Designing a nanobody against a Panacea domain protein

The surface this nanobody covers is mostly helical, with exposed aromatic side chains, scattered charges and a short terminal loop. It belongs to an antitoxin SocA-like Panacea domain-containing protein from Prevotellaceae. All structures and outcomes here come from computation, and none from an assay.

Target sequence: MPLSSVDFANQLRNMAYKRHSINLNKTQVNKLLFMCYGFYLAFYNQRLFHEPPKAWPYGPVFPNVYKQYSLFEVPIYIPEEKNKEFENDERAKGILTQVVDKYSHISAYDLSLWSHLPGGPWSQTVYGIKGDKNSGWNKEISDDLIKNYFAKE

Starting nanobody: EVQLVESGGGLVQPGGSLRLSCAASGFTIDFSMMSWVRQAPGKGLEWIGRIIGEENISYNPSLKSLVTISRDNSKNTLYLQMNSLRAEDTATYYCAKREWVFDVSKGSLQPKYYWGQGTTVTVSS

In silico complex, binder last:
Amino acid sequence: MPLSSVDFANQLRNMAYKRHSINLNKTQVNKLLFMCYGFYLAFYNQRLFHEPPKAWPYGPVFPNVYKQYSLFEVPIYIPEEKNKEFENDERAKGILTQVVDKYSHISAYDLSLWSHLPGGPWSQTVYGIKGDKNSGWNKEISDDLIKNYFAKE
Amino acid sequence: EVQLVESGGGLVQPGGSLRLSCAASGFTIDFSMMSWVRQAPGKGLEWIGRIIGEENISYNPSLKSLVTISRDNSKNTLYLQMNSLRAEDTATYYCAKREWVFDVSKGSLQPKYYWGQGTTVTVSS
């Protein structure tokens, strides 16, 4: 069974808590998960999961993770089957571990600012090269824009 | 402490081949962004290529036919295979690790590089 964006979000929350005693808020989870998605594309040229990020006014978001808003105030629950599948995925586990260890201490505010930077994947989606006046919200942020950003020299 | 130690340099005749090694410690290369760079005597740095993770490899187009980057995760070692060497390939060869550091003052991810000491390759008759 492929793991969903929400499945990886819960693993990310669990890792931050277990490794660093950090309770990630919804904004941090979305932005750190966007980092995981981007690094995974750069490292492996594959999607971490099949739910691409969307361009919202808040920056890049995974809509299904965002919709779990009320569940961020409850204990983290990871079904045994899903945890086993995650633990067997060395690539995903490695990327999530790196992101948690390096960036889970960064504030939601600073992560949000980063996610809106000019020239980044969100900004290029929202403003576009051509037709910037018709960018619209909820557009998929393309894998190519994301991969190029995280793989850049 | 991140450390990179290059080896395998030396004197080689034109047309020859050489494999350089970069032994890494303090981190695992399979979750890292690594590069090979060279500097000919009296010249600036020339980027040779990079490897991101396991399979994402990119080369300087002018050197692509001459070089191959590979790694051995069990030895935590990065390799540079060079073939059909020419006098202009005489240089000190460095490996580098690139790390992304979140710079709060700039609100952005910024590169930080760790360099090895280099290994010298001389291509001469």

At the start, CDR1 and CDR2 lie against the helices bearing target F43 and R91, while CDR3 covers target F39, Y103 and W114. Binder R50 and R98 form salt bridges with target E153. Each round makes replacements in the parent sequence, the best design so far, and is judged against it.

Round 1. The prediction for R50N/L109F is that binding is down. In CDR2, N50 hydrogen-bonds to target E153 but gives up the salt bridge and a bond to the target A151 backbone. In CDR3, F109 adds contacts with target M35 and I106, while binder F102 loses target M35 and Y103. Either lost charge pairing or competition between the rings could be responsible.

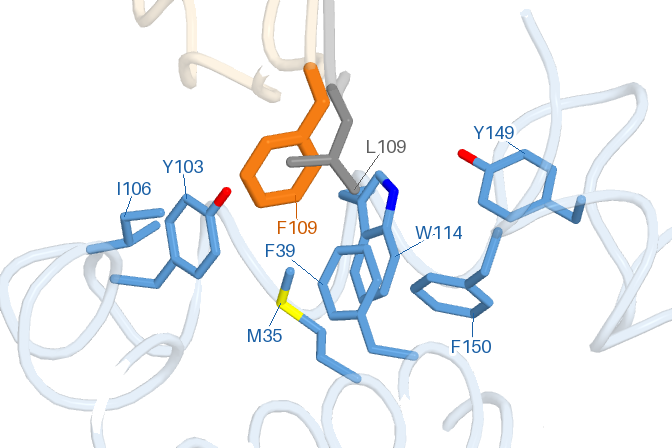
L109F near target M35, Y103, I106 and W114, with the old side chain gray, the new one orange and target residues blue. Throughout, dashed lines are the polar contacts of just the one model drawn; some don't hold up in repeat predictions, and the text doesn't count them.

Round 2. With M33R, predicted affinity for the target worsens. This CDR1 position trades packing against target F39 and F43 for a salt bridge to target E153, and binder R50 loses its bond to target A151. The new charge pair apparently does not repay those losses.

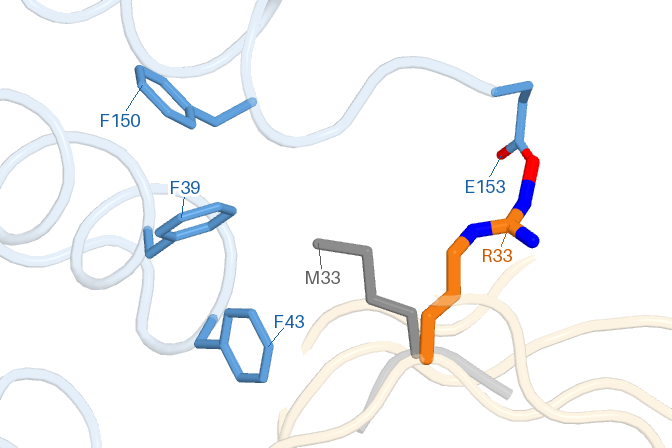
M33R with target F39, F43, F150 and E153.

Round 3. Provided I52M/W100L is present, the binder's hold is expected to tighten. In CDR2, M52 covers target A42, F43 and A151 as isoleucine does. In CDR3, L100 loses target K152 but keeps target F39 and the backbone hydrogen bond to target Y103. The contacts do not explain the gain or assign it to one replacement. Both enter the parent sequence.

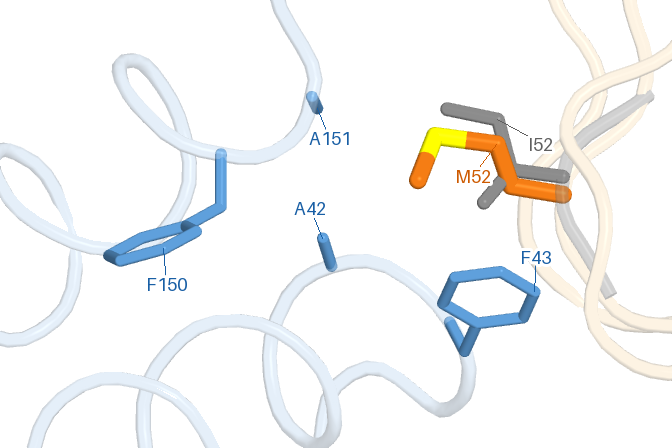
I52M with target A42, F43, F150 and A151.

Round 4. Following D30F/L100F, the target is predicted to be bound far less well than by the parent sequence. In CDR1, F30 rests against target Y44, which aspartate only grazes, and F100 repeats leucine's contacts. The rings may fit poorly, but no lost contact accounts for the drop.

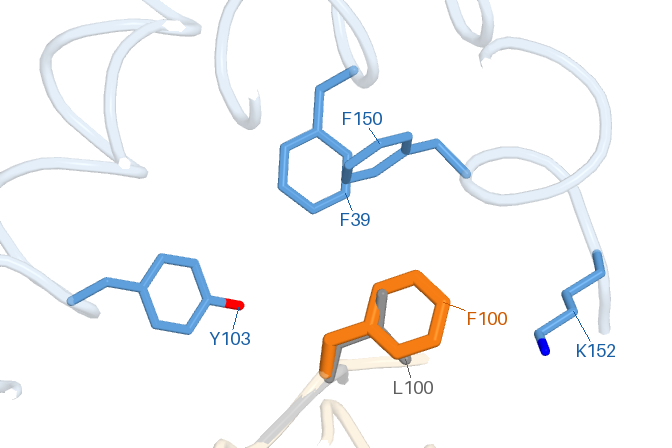
L100F with target F39, Y103, F150 and K152.

Round 5. The prediction for M33K is that binding is about flat. Lysine keeps methionine's contact with target E153 and adds a salt bridge, whose benefit may be offset by stripping water from the charges. The parent sequence keeps M33.

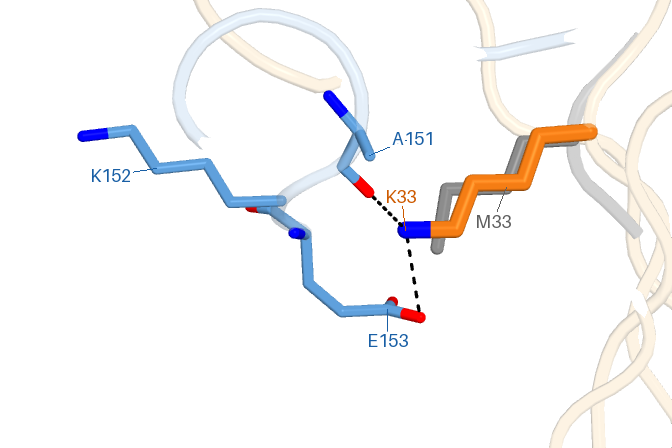
M33K with target A151, K152 and E153.

Round 6. With G107A, computed affinity improves. Glycine in CDR3 only skims target L113, W114 and L117, whereas alanine sets a methyl group against target L113. This nonpolar contact, perhaps with a stiffer loop, is the likely benefit, and A107 is carried forward.

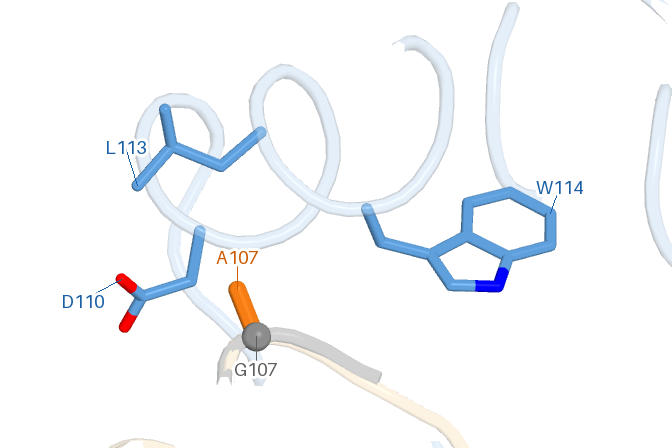
G107A with target D110, L113 and W114.

Round 7. When F102V/V104R is present, the binder's hold is expected to loosen greatly. Binder F102 spans target Y103, I106, D110 and W114, of which valine reaches only I106. Nearby in CDR3, R104 turns a marginal contact with target D110 into a salt bridge, which seemingly cannot make up for the missing ring.

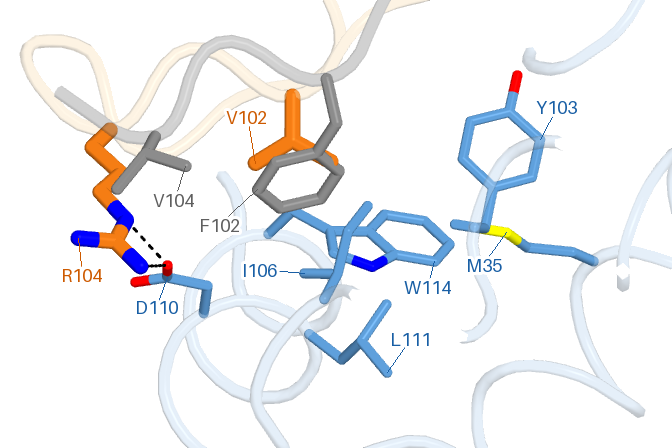
F102V/V104R with target Y103, I106, D110 and W114.

Round 8. Following K106S/S108N, the target is predicted to be bound better than by the parent sequence. Binder position 106 stays at the fringe of target L117. N108, where serine hardly makes contact, lies against target L117 and hydrogen-bonds to target Y149 and K152, while binder R98, L100 and L109 gain contacts nearby. The amide is the likelier contributor, though it is not introduced alone. Both replacements are kept.

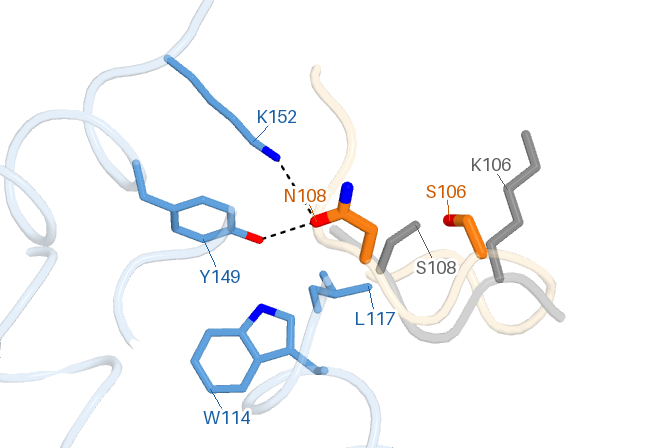
K106S/S108N with target W114, L117, Y149 and K152.

Round 9. The prediction for F102H/A107V is that binding is sharply down. In the parent sequence, these positions cover target I106, D110, L113 and W114. The variant cannot be placed reliably on the target, so blaming histidine's polarity or valine's bulk remains conjecture.

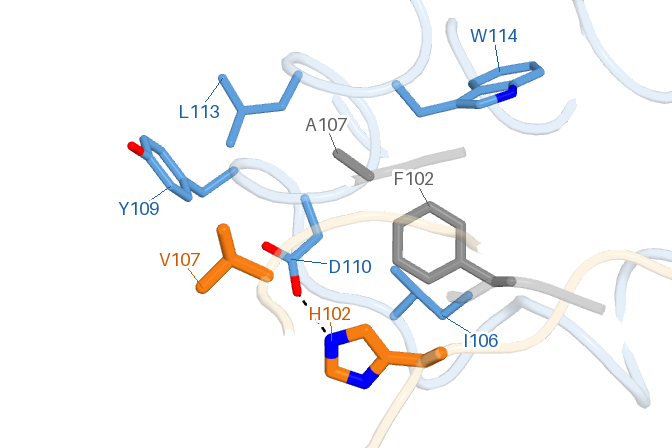
F102H/A107V with target I106, D110, L113 and W114.

Round 10. With M33R, now in the updated parent sequence, modelled affinity worsens. Arginine touches target E153 as methionine does, without a salt bridge. Binder R98 and N108 lose hydrogen bonds to target F150 and Y149, respectively, suggesting that the larger side chain disturbs the way CDR3 sits.

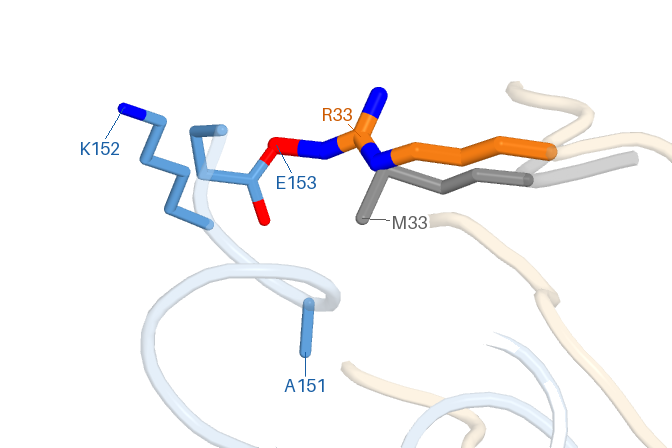
M33R with target A151, K152 and E153.

Round 11. Provided E55F/N108L is present, the binder's hold is expected to loosen greatly. In CDR2, E55 brushes target Y44 and R91, while F55 finds no lasting partner. L108 still meets target L117, but its hydrocarbon side chain cannot hydrogen-bond to target Y149 and K152, which probably explains part of the loss.

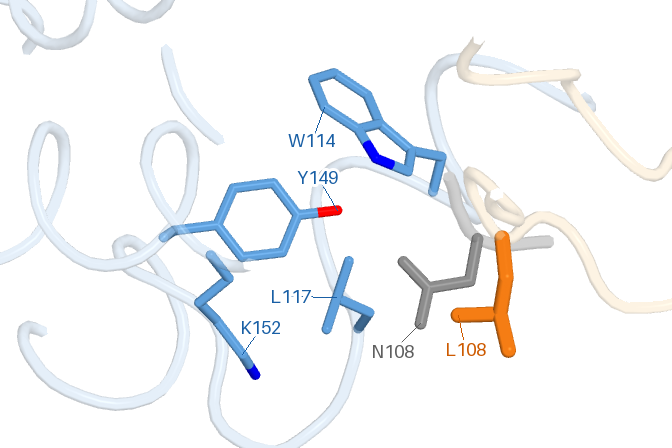
N108L with target W114, L117, Y149 and K152.

Round 12. Following E55Y/N108V, the target is predicted to be bound less well. Y55 only grazes target F43 and Y44. V108 scarcely reaches target L117 and also lacks the amide's hydrogen bonds, again pointing to binder position 108 without isolating it.

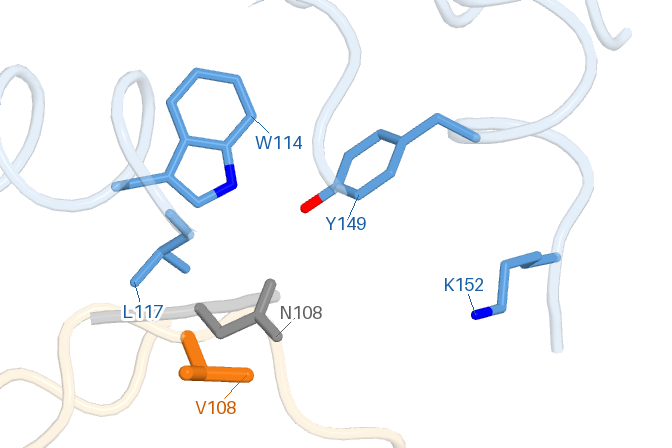
N108V with target W114, L117, Y149 and K152.

Round 13. The prediction for L100S/A107D is that binding is far down. S100 loses leucine's packing against target F39 and the backbone bond to target Y103, D107 leaves target L113, and the whole binder shifts. Polar groups plausibly suit these nonpolar sites poorly, though their effects cannot be separated.

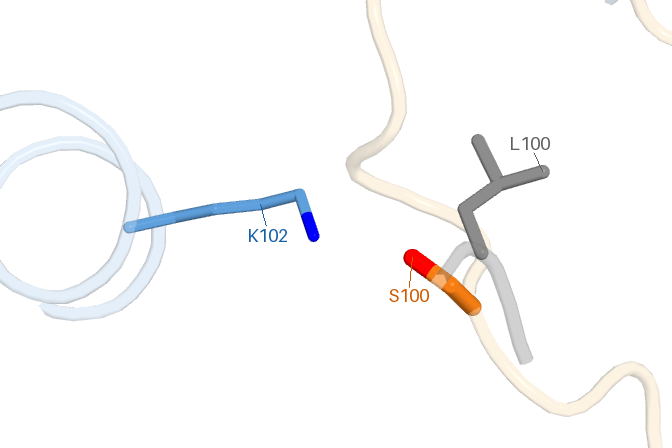
L100S near target K102, with the old binder laid onto the new pose.

Round 14. With D30A/S58K, predicted affinity improves. Binder position 30 remains at the edge of target F43 and Y44, and position 58 in CDR2 has no stable contact before or after. Binder L100 gains target F150, but the contacts explain little; a more positive net charge may help. Both replacements join the parent sequence.

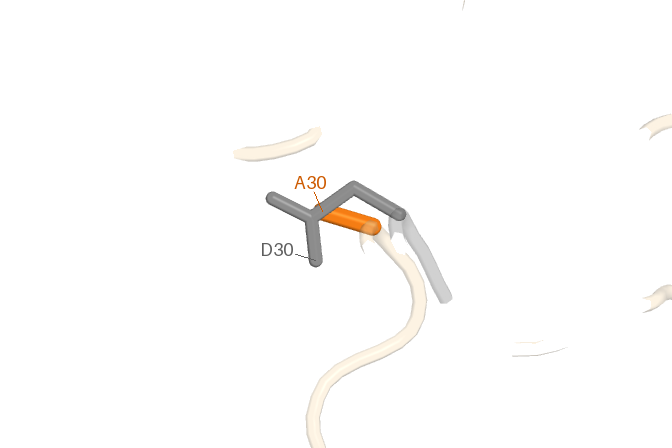
D30A, with no target residue close enough to draw.

Round 15. When S32G/N56H is present, the binder's hold is expected to loosen. In CDR1, position 32 remains just within reach of target F43. In CDR2, H56 lies against target Y44 and N45 but forfeits asparagine's hydrogen bond to the target A42 backbone. That loss or glycine's flexibility could be the cause.

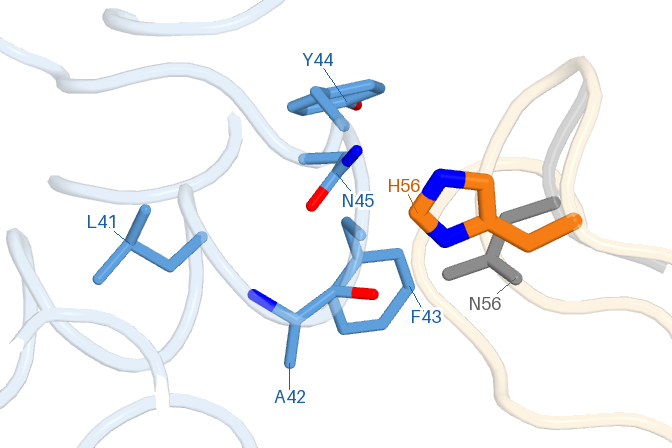
N56H with target A42, F43, Y44 and N45.

Round 16. Following F31L/E54W, the target is predicted to be bound more weakly. In CDR1, L31 retains contact with target G94 and Q98 and adds a backbone hydrogen bond to the latter. In CDR2, W54 spreads over target Y44, E90 and R91, but glutamate's salt bridge to R91 is gone. That charge pair may be worth more than the added surface.

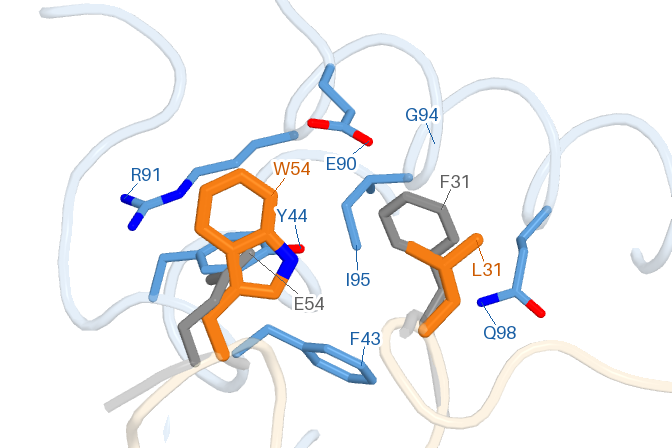
F31L/E54W with target Y44, E90, R91, G94 and Q98.

Round 17. The prediction for N108L alone is that binding is down. Contact with target L117 survives, but the hydrogen bonds to target Y149 and K152 disappear, as does the backbone bond from binder L109 to target Y149. Binder F102 gains packing, apparently too little to compensate. This single replacement supports a specific role for the amide.

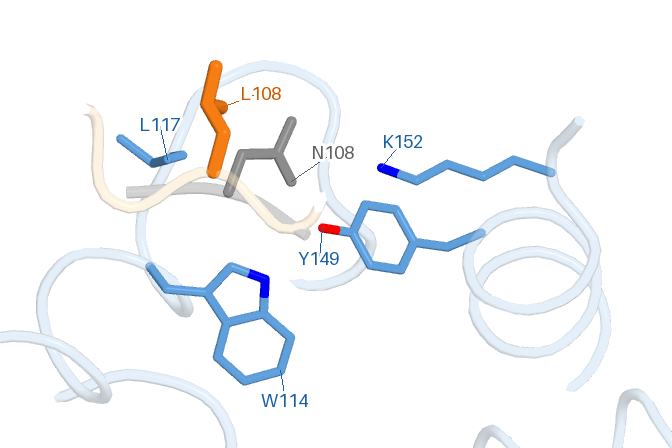
N108L with target W114, L117, Y149 and K152.

Round 18. With M33E, computed affinity worsens. Methionine rests against target A151 and E153, whereas glutamate merely skims target F43, and binder R98 and L100 lose contacts with target F150. Repulsion from target E153 is a reasonable inference.

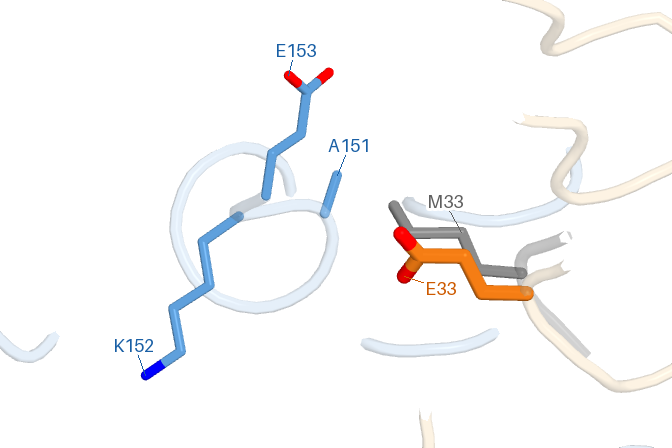
M33E with target A151, K152 and E153.

The best design is that of round 14, carrying D30A/I52M/S58K/W100L/K106S/G107A/S108N. It is predicted to bind far better than the start, with a confidently modelled interface.

Final nanobody: EVQLVESGGGLVQPGGSLRLSCAASGFTIAFSMMSWVRQAPGKGLEWIGRIMGEENIKYNPSLKSLVTISRDNSKNTLYLQMNSLRAEDTATYYCAKRELVFDVSSANLQPKYYWGQGTTVTVSS

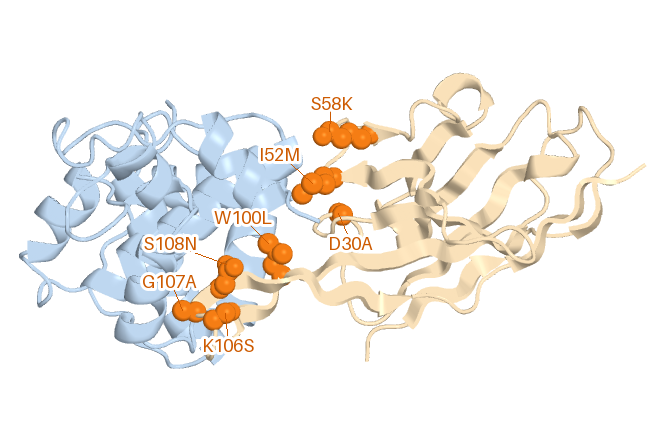
The final complex, with the target pale blue, the binder pale orange and side chains that differ from the start as orange spheres.

The predictions favor a CDR3 that combines nonpolar packing with well-placed hydrogen bonds. Its preferred residues are leucine at 100 against target F39, phenylalanine at 102 across target I106 and W114, alanine at 107 against target L113, asparagine at 108 bonding to target Y149 and K152, and leucine at 109 against target Y103. Single replacements support the choices at 107 and 108, while the others rest on paired changes.

In the other loops, the predictions favor methionine at binder position 33, where lysine is tolerated and arginine and glutamate are best avoided. Paired changes also suggest methionine at 52 against target F43, glutamate at 54 for target R91, asparagine at 56 for the target A42 backbone, and alanine at 30 together with lysine at 58. The predictions discourage making the nonpolar CDR3 contacts polar, trading hydrogen bonds for bulk, and giving up packing to gain a salt bridge.